# An antibody Fv against an RNA-binding protein from the TACK group

## The starting interface

The starting design was an antibody Fv set against the strands and adjoining loops of an RNA-binding protein from the TACK group. Residues are numbered sequentially along each chain.

Target: MFYVAPVEVLETVKVVAVTSQGCIAETLDGHAVNIGSCDAEPGDFISALVDQKVKERAELMNPTN

Starting design: VH: DVQLQESGPGLVKPSQSLSLTCTVTGYSITRSSVWNWIRQFPGNELEWMGYIYYNGVTNYNPSLKSRISITRDTSKNQFFLQLNPVTTEDTATYYCARNSDNNGGFAYWGQGTLVTVSA VL: DIKMTQSPSLMSASPGEKVTMTCSASSSIYEVYWYQQKPRSSPKPWIYLTSNLASGVPARFSGSGSGTSYSLTISSMEAEDAATYYCQQSYGGLFTFGAGTKLEIK

Predicted complex (target, then binder):
């Protein structure tokens, strides 16, 4: 393996906010992520690509589960 | 109104390539959402084959290995399925489908097109 | 790869009977989706995120479950409910359907 691309996984996420920087959503396992452009409103659930490295960093910073 | 319509040959010979087109009206395939191919076998089992995301990123069912390719022509608002090579076990009704913007499920389906793989 | 097992594959119910069908995942997942399909039609969204009814679905339908075990229930069978029901999961970015439960009216 000579390089690794970011891993993106399609997940069902809940849109929390729609901002000029993209839609902010919460994954079903509890991570907040920016999913980019969306045609949804806060409270909607959509399928979106979620960068797994963002989730891995959030998990490492979570004090307890 | 979002509408999806499958088109392509209904008969393909084994070892050849299956090519299908999904024509989308009422919504741009580059604006949002997930654009899928799903097939239904003669025994009524459903299999998700893969998608092309609105930004062009693709993902495929591992069971289809390197036989599948999904591409698009954004100027025609179409996305495509290539499956190569095919066997008689690829005989199925092929659907294109779009995910919902408010619940995440497969909300919009084409009417389906039957593809028979036969010598 | 997560396998979805639906049970039973075929069942019948008389009008007014309670119907329950199940969907089991080979490993823990967060949510399932249910689709209704009638002959000569594409599948229709029916229940999303385990327990929420899609638009236009009668209130006699409900969904429940967590982990590896999920169910769809019809509190009182109606003739129009005769159809095949599929469960589907999307954990890990892959979509997997169960083989379906065909529900017939007696």
């Amino acid at each position: 393996m000579f390089y690794v691309a970011p891993v993106e996984v399609l997940e069902t996420v809940k849109v929390v906010a729609v901002t000029s920087q993209g839609c902010i959503a919460e994954t079903l396992d509890g991570h907040a992520v920016n999913i980019g452009s969306c045609d949804a409103e806060p409270g909607d659930f959509i399928s979106a690509l979620v960068d797994q490295k963002v989730k891995e960093r959030a998990e490492l910073m979570n004090p307890t589960n | 109104d979002v509408q999806l319509q499958e088109s392509g040959p209904g008969l393909v010979k084994p070892s050849q390539s299956l090519s299908l087109t999904c024509t989308v009206t009422g919504y741009s395939i580059t604006r949002s959402s997930v654009w899928n191919w799903i097939r239904q076998f003669p025994g009524n089992e459903l299999e998700w084959m893969g998608y092309i995301y609105y930004n062009g990123v693709t993902n495929y069912n591992p069971s289809l290995k390197s036989r599948i390719s999904i591409t698009r022509d954004t100027s025609k608002n179409q996305f495509f399925l290539q499956l190569n090579p095919v066997t008689t076990e690829d005989t199925a009704t092929y659907y294109c489908a779009r995910n919902s913007d408010n619940n995440g499920g497969f909300a919009y389906w084409g009417q389906g097109t039957l593809v028979t793989v036969s010598a | 790869d997560i396998k979805m097992t639906q049970s039973p594959s075929l069942m019948s119910a008389s009008p007014g009977e309670k119907v329950t069908m199940t969907c089991s995942a080979s490993s823990s997942i967060y949510e399932v989706y249910w689709y209704q399909q009638k002959p000569r039609s594409s599948p229709k969204p029916w229940i999303y995120l385990t327990s929420n009814l899609a638009s236009g679905v009668p209130a006699r339908f409900s969904g429940s479950g967590s982990g590896t075990s999920y169910s769809l229930t019809i509190s009182s069978m109606e003739a129009e409910d005769a159809a095949t029901y599929y469960c589907q999961q999307s954990y890990g970015g892959l979509f997997t359907f169960g083989a379906g439960t065909k529900l017939e009216i007696k």

Heavy-chain Y53 lay against the target's L10, A48 and L49 and hydrogen-bonded to the L49 backbone. Heavy-chain residues 102–104 made backbone hydrogen bonds with target F45, while Y27 and R31 of the same chain engaged target D39. The light chain reached target L10, T12, L28, D29 and F45.

Each mutant was compared with the baseline, the best design up to that point. All structures, and every gain, loss or neutral effect described here, were computed rather than measured.

## The heavy-chain loops and the target's strands

Heavy-chain Y53→H with D101→V was flagged as probably far looser than the baseline. No reliable pose emerged. Valine removed a negative charge near target D39, but histidine is shorter and more polar than tyrosine, and may have been a poor cover for the target's L10, A48 and L49.

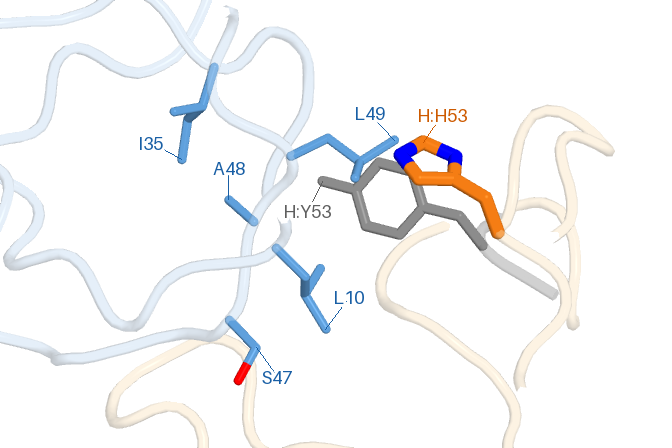
Heavy-chain Y53→H, overlaid on the earlier pose, near target L10, A48 and L49, with the old side chain gray, the new one orange and the target blue. Here and below, any dashes link polar atoms that lie close in one sampled model; a bond that most other predictions lack is treated as absent in the text.

With heavy-chain S32→F and light-chain Y33→W, the binder was predicted to bind more strongly, and this mutant became the baseline. The serine had only grazed target D39, whereas phenylalanine rested on S37, C38, I46 and A48, plausibly burying nonpolar surface. Tryptophan traded the tyrosine's hydrogen bond to target T12 for packing, and light-chain S90 took up hydrogen bonding to T12. The share of each substitution was not resolved.

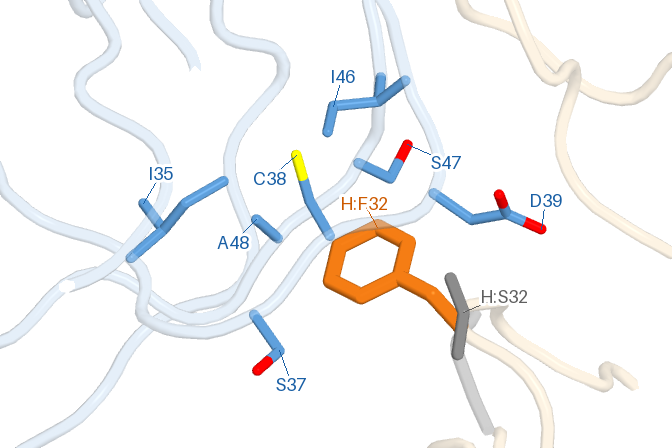
Heavy-chain S32→F beside target S37, C38, I46 and A48.

Once heavy-chain D101→S and N102→T were introduced, the target was expected to find the binder a tighter partner, and both were carried forward. The contacts hardly explained this: position 101 remained peripheral, and threonine kept the packing on target D44 and the backbone bond to F45. Removing an aspartate near the acidic D39 and D44 may have eased repulsion.

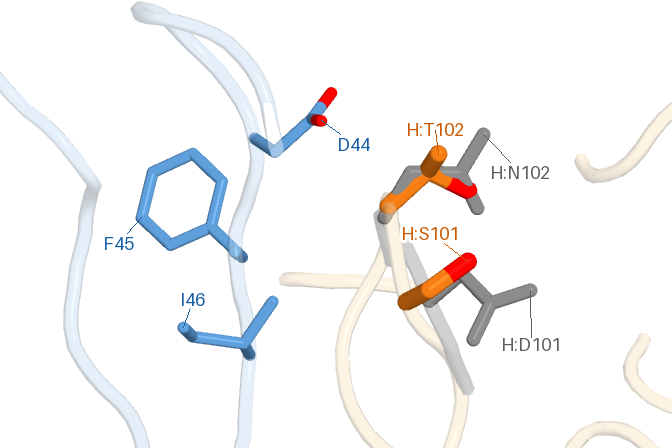
Heavy-chain D101→S and N102→T beside target D44, F45 and I46.

Heavy-chain F32→Y with Y51→Q was computed to be strongly unfavorable and gave no dependable pose. The first added a hydroxyl to the ring lying on target C38, I46 and A48; the second replaced a ring on target L10 with an amide. Either could have spoiled a nonpolar contact.

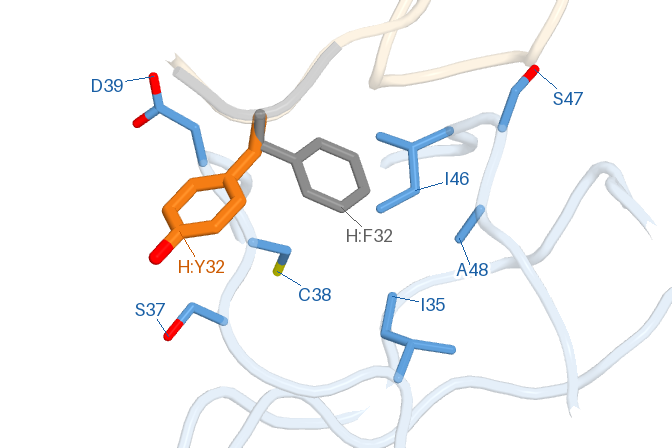
Heavy-chain F32→Y, overlaid on the earlier pose, near target C38, I46 and A48.

Heavy-chain F32→D with S101→P was marked as probably much looser than the baseline. Aspartate gave up the ring's packing and brought a like charge close to target D39. Proline remained peripheral, though it may have constrained the loop. Heavy-chain Y27 and N99 also lost their hydrogen bonds to target D39 and S47, and heavy-chain T102 slipped off D44.

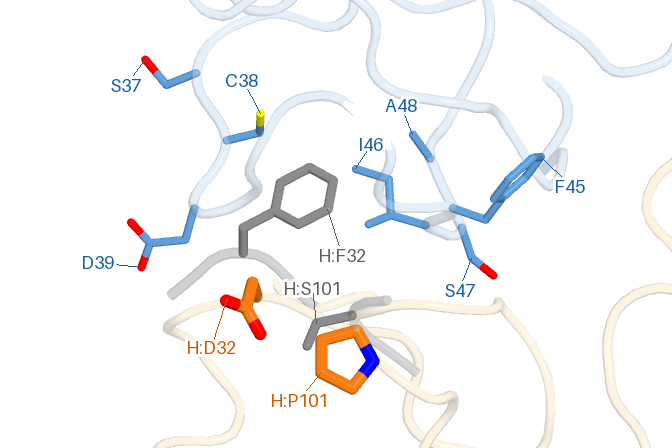
Heavy-chain F32→D and S101→P near target C38, D39, F45 and I46.

## Contacts around target F45, L10 and L49

The mutant carrying light-chain L49→M and Y91→F was predicted to bind about as strongly as the baseline, which was retained. Methionine, also hydrophobic, took over the leucine's place on target F45. The tyrosine had only brushed target D29, so little was at stake when phenylalanine made no lasting contact.

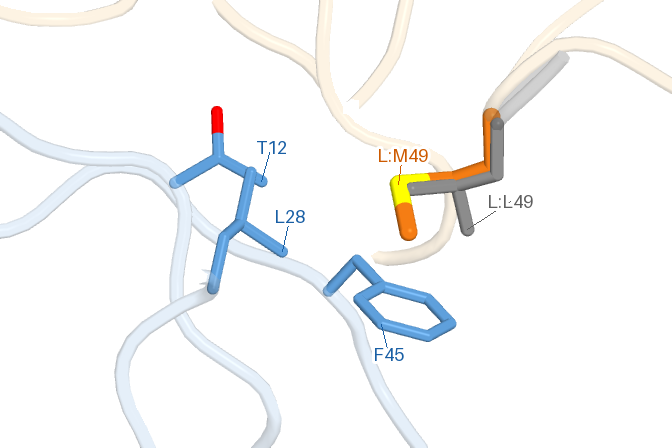
Light-chain L49→M near target T12, L28 and F45.

Given heavy-chain Y53→I and Y54→F, the target was expected to meet a far looser partner. The complex could not be modelled with confidence. Y54 had by then only a marginal contact with target S37, so suspicion fell on position 53, where isoleucine offered neither a ring nor a side-chain hydrogen bond to target L49.

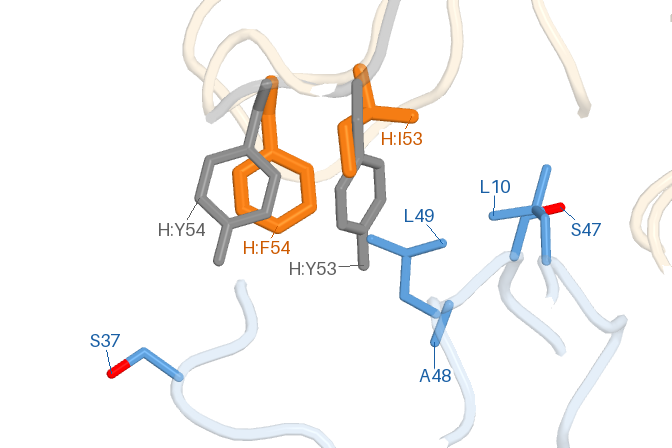
Heavy-chain Y53→I and Y54→F near target L10, S37, A48 and L49.

For heavy-chain V34→I with S100→F, the computed effect was markedly unfavorable, with no credible pose. The valine had fitted against target L10 and S47, and the serine had skimmed F45, I46 and S47. Enlarging both may have crowded the binder against that strand.

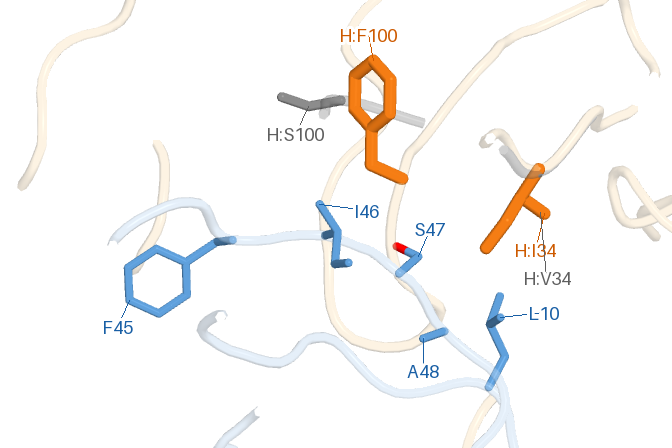
Heavy-chain V34→I and S100→F, overlaid on the earlier pose, near target L10, F45, I46 and S47.

Heavy-chain Y54→F with light-chain L49→D was flagged as likely to be far looser. Neither new residue held a contact, and light-chain Y30 and S90 lost their packing on target L28 and hydrogen bond to T12, respectively. Since methionine had been tolerated at light-chain 49, a charge probably suited target F45 poorly, although Y54→F may have contributed.

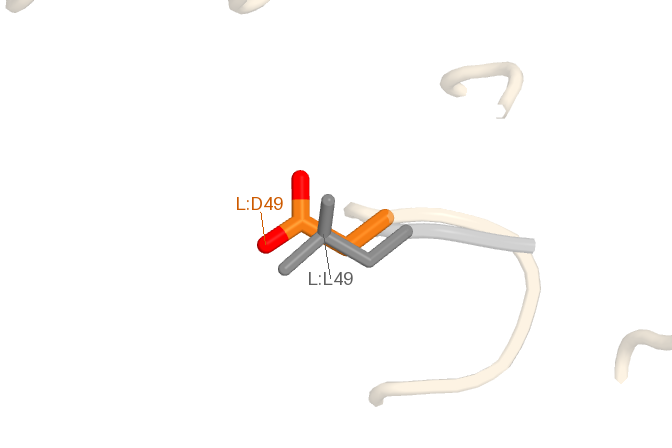
Light-chain L49→D, with the old binder overlaid on the new pose and no target residue near enough to draw.

With heavy-chain Y53→F and S100→T, binding was predicted to be much weaker, and no pose was trustworthy. Phenylalanine kept the ring but lacked the hydroxyl that presumably bonded to the target's L49 backbone. Threonine added bulk beside target F45, I46 and S47, so the loss could not be assigned to the hydroxyl alone.

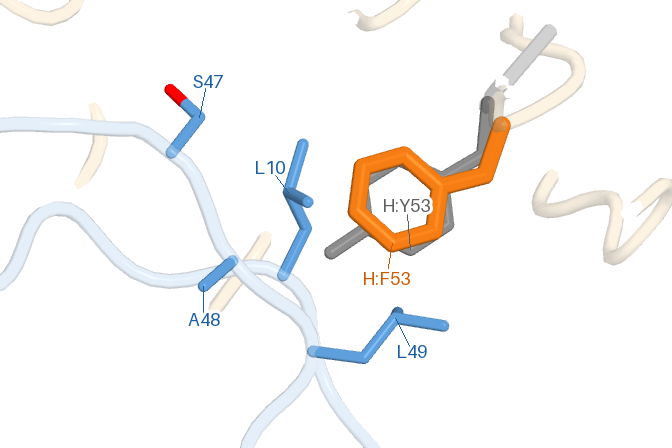
Heavy-chain Y53→F beside target L10, A48 and L49.

## CDR-H3 and the surrounding loops

Engineering in heavy-chain G104→L and light-chain W33→Y was expected to make a much looser partner for the target. Tyrosine regained its hydrogen bond to target T12, while light-chain S90 lost its own. Heavy-chain positions 102 and 104 both lost their backbone bonds to target F45, and T102 left D44; new packing of heavy-chain N103 on F45 apparently did not compensate.

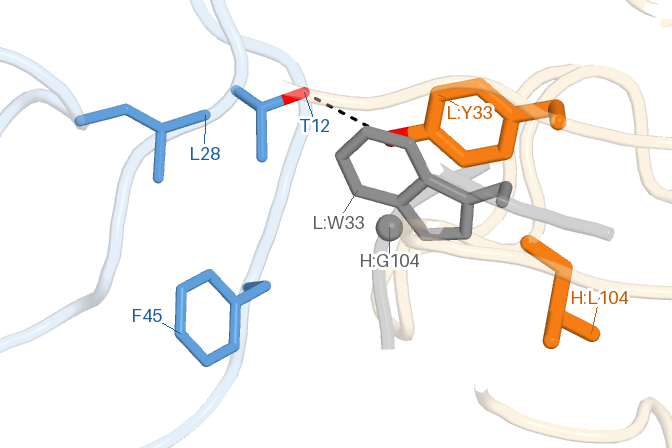
Heavy-chain G104→L and light-chain W33→Y near target T12, L28 and F45.

Heavy-chain F32→M with light-chain G93→P was unfavorable in the prediction. Methionine reached target C38 and I46 but not A48, suggesting less complete coverage than the ring gave. Proline grazed only target V9, where glycine had also grazed L10. Light-chain Y91 gained contacts with target D29, but heavy-chain Y27 lost its bond to D39 and heavy-chain V34 its packing on S47.

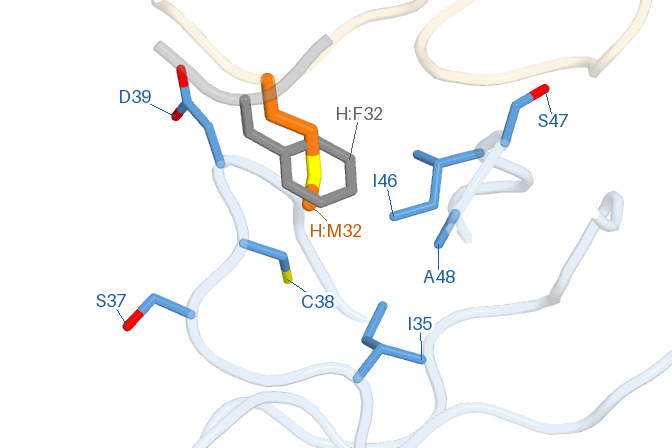
Heavy-chain F32→M beside target C38, I46 and A48.

Heavy-chain G104→L with light-chain Y30→E was marked as probably far looser than the baseline. Glutamate stayed on target L28 but left the like-charged D29. The two backbone bonds to target F45 vanished again, along with packing on D44 and S47, although heavy-chain N103 gained contacts with T12 and F45. The repetition suggested that CDR-H3 needed glycine's small size or flexibility to lie along the strand.

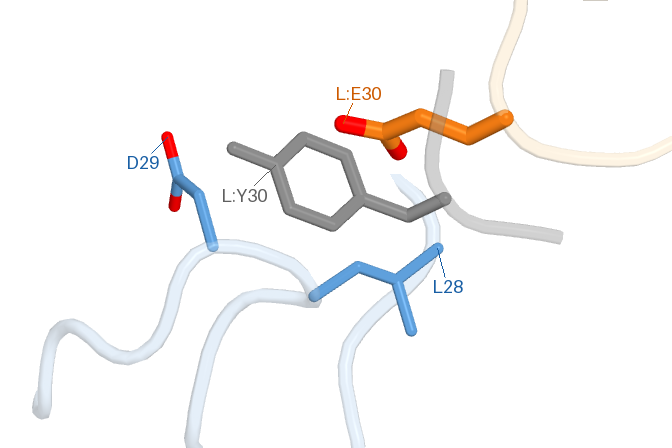
Light-chain Y30→E beside target L28 and D29.

The mutant with heavy-chain V57→T and S101→H was predicted to bind more strongly and became the baseline. Threonine, similar in shape to valine, stayed on target L49. Where serine had made only glancing contacts, histidine hydrogen-bonded to the target's D39 backbone and leaned on I46, and heavy-chain Y27 gained packing on D39. Histidine was thus the likelier contributor, though it was not tested alone.

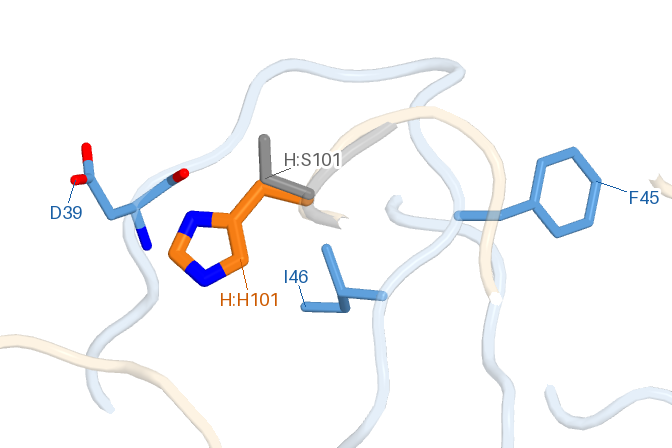
Heavy-chain S101→H beside target D39, F45 and I46.

With heavy-chain N99→Q and H101→Y built in, the target was expected to find a far looser partner. The longer glutamine lost the asparagine's hydrogen bond to target S47 and scarcely reached it. Tyrosine packed on target D39 but gave up the backbone bond and the I46 contact, while heavy-chain Y27 lost its packing on D39. Both positions may have depended on precise reach.

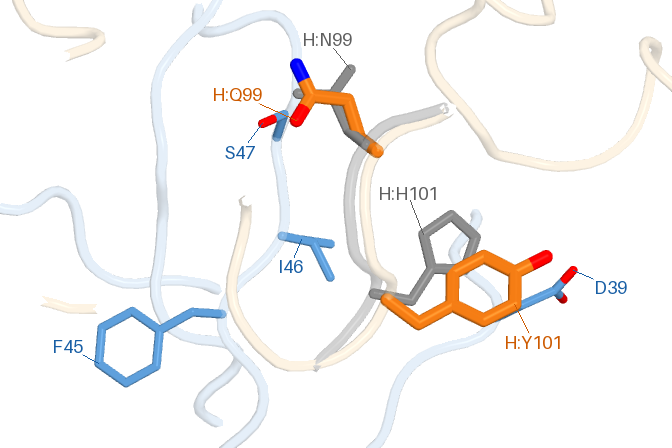
Heavy-chain N99→Q and H101→Y near target D39, I46 and S47.

## What the target wants from a binder

The best design combined heavy-chain S32→F, V57→T, D101→H and N102→T with light-chain Y33→W. It was predicted to bind far better than the start, with moderate confidence in the modelled interface.

Final design: VH: DVQLQESGPGLVKPSQSLSLTCTVTGYSITRFSVWNWIRQFPGNELEWMGYIYYNGTTNYNPSLKSRISITRDTSKNQFFLQLNPVTTEDTATYYCARNSHTNGGFAYWGQGTLVTVSA VL: DIKMTQSPSLMSASPGEKVTMTCSASSSIYEVWWYQQKPRSSPKPWIYLTSNLASGVPARFSGSGSGTSYSLTISSMEAEDAATYYCQQSYGGLFTFGAGTKLEIK

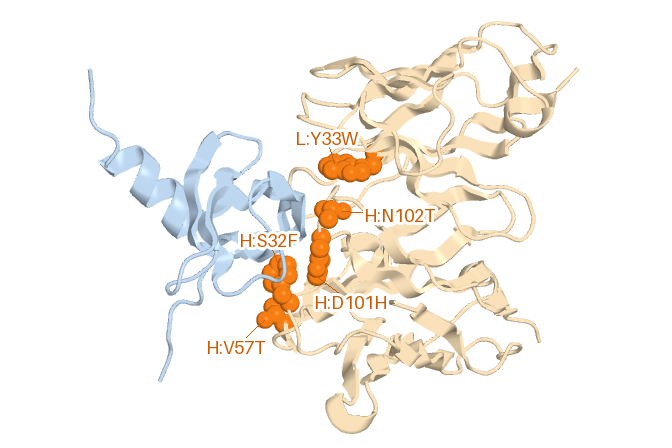
The final complex, with the target pale blue, the binder pale orange and the side chains that differ from the start as orange spheres.

Although substitutions were always tested in pairs, the predictions favored a consistent arrangement. In the heavy chain, they favored phenylalanine at 32 over target C38, I46 and A48, tyrosine at 53 against L10 and the L49 backbone, and V34 and Y51 beside L10. CDR-H3 fared best with asparagine at 99 for target S47, a small serine at 100, histidine at 101, and T102 and G104 pairing with the F45 backbone. In the light chain, they favored a hydrophobic residue at 49 on target F45, tryptophan at 33 on T12, and tyrosine at 30 across L28 and D29.

The predictions argued against acidic side chains near target D29, D39 or F45, added bulk at heavy-chain 100 or 104, and replacement of heavy-chain Y53.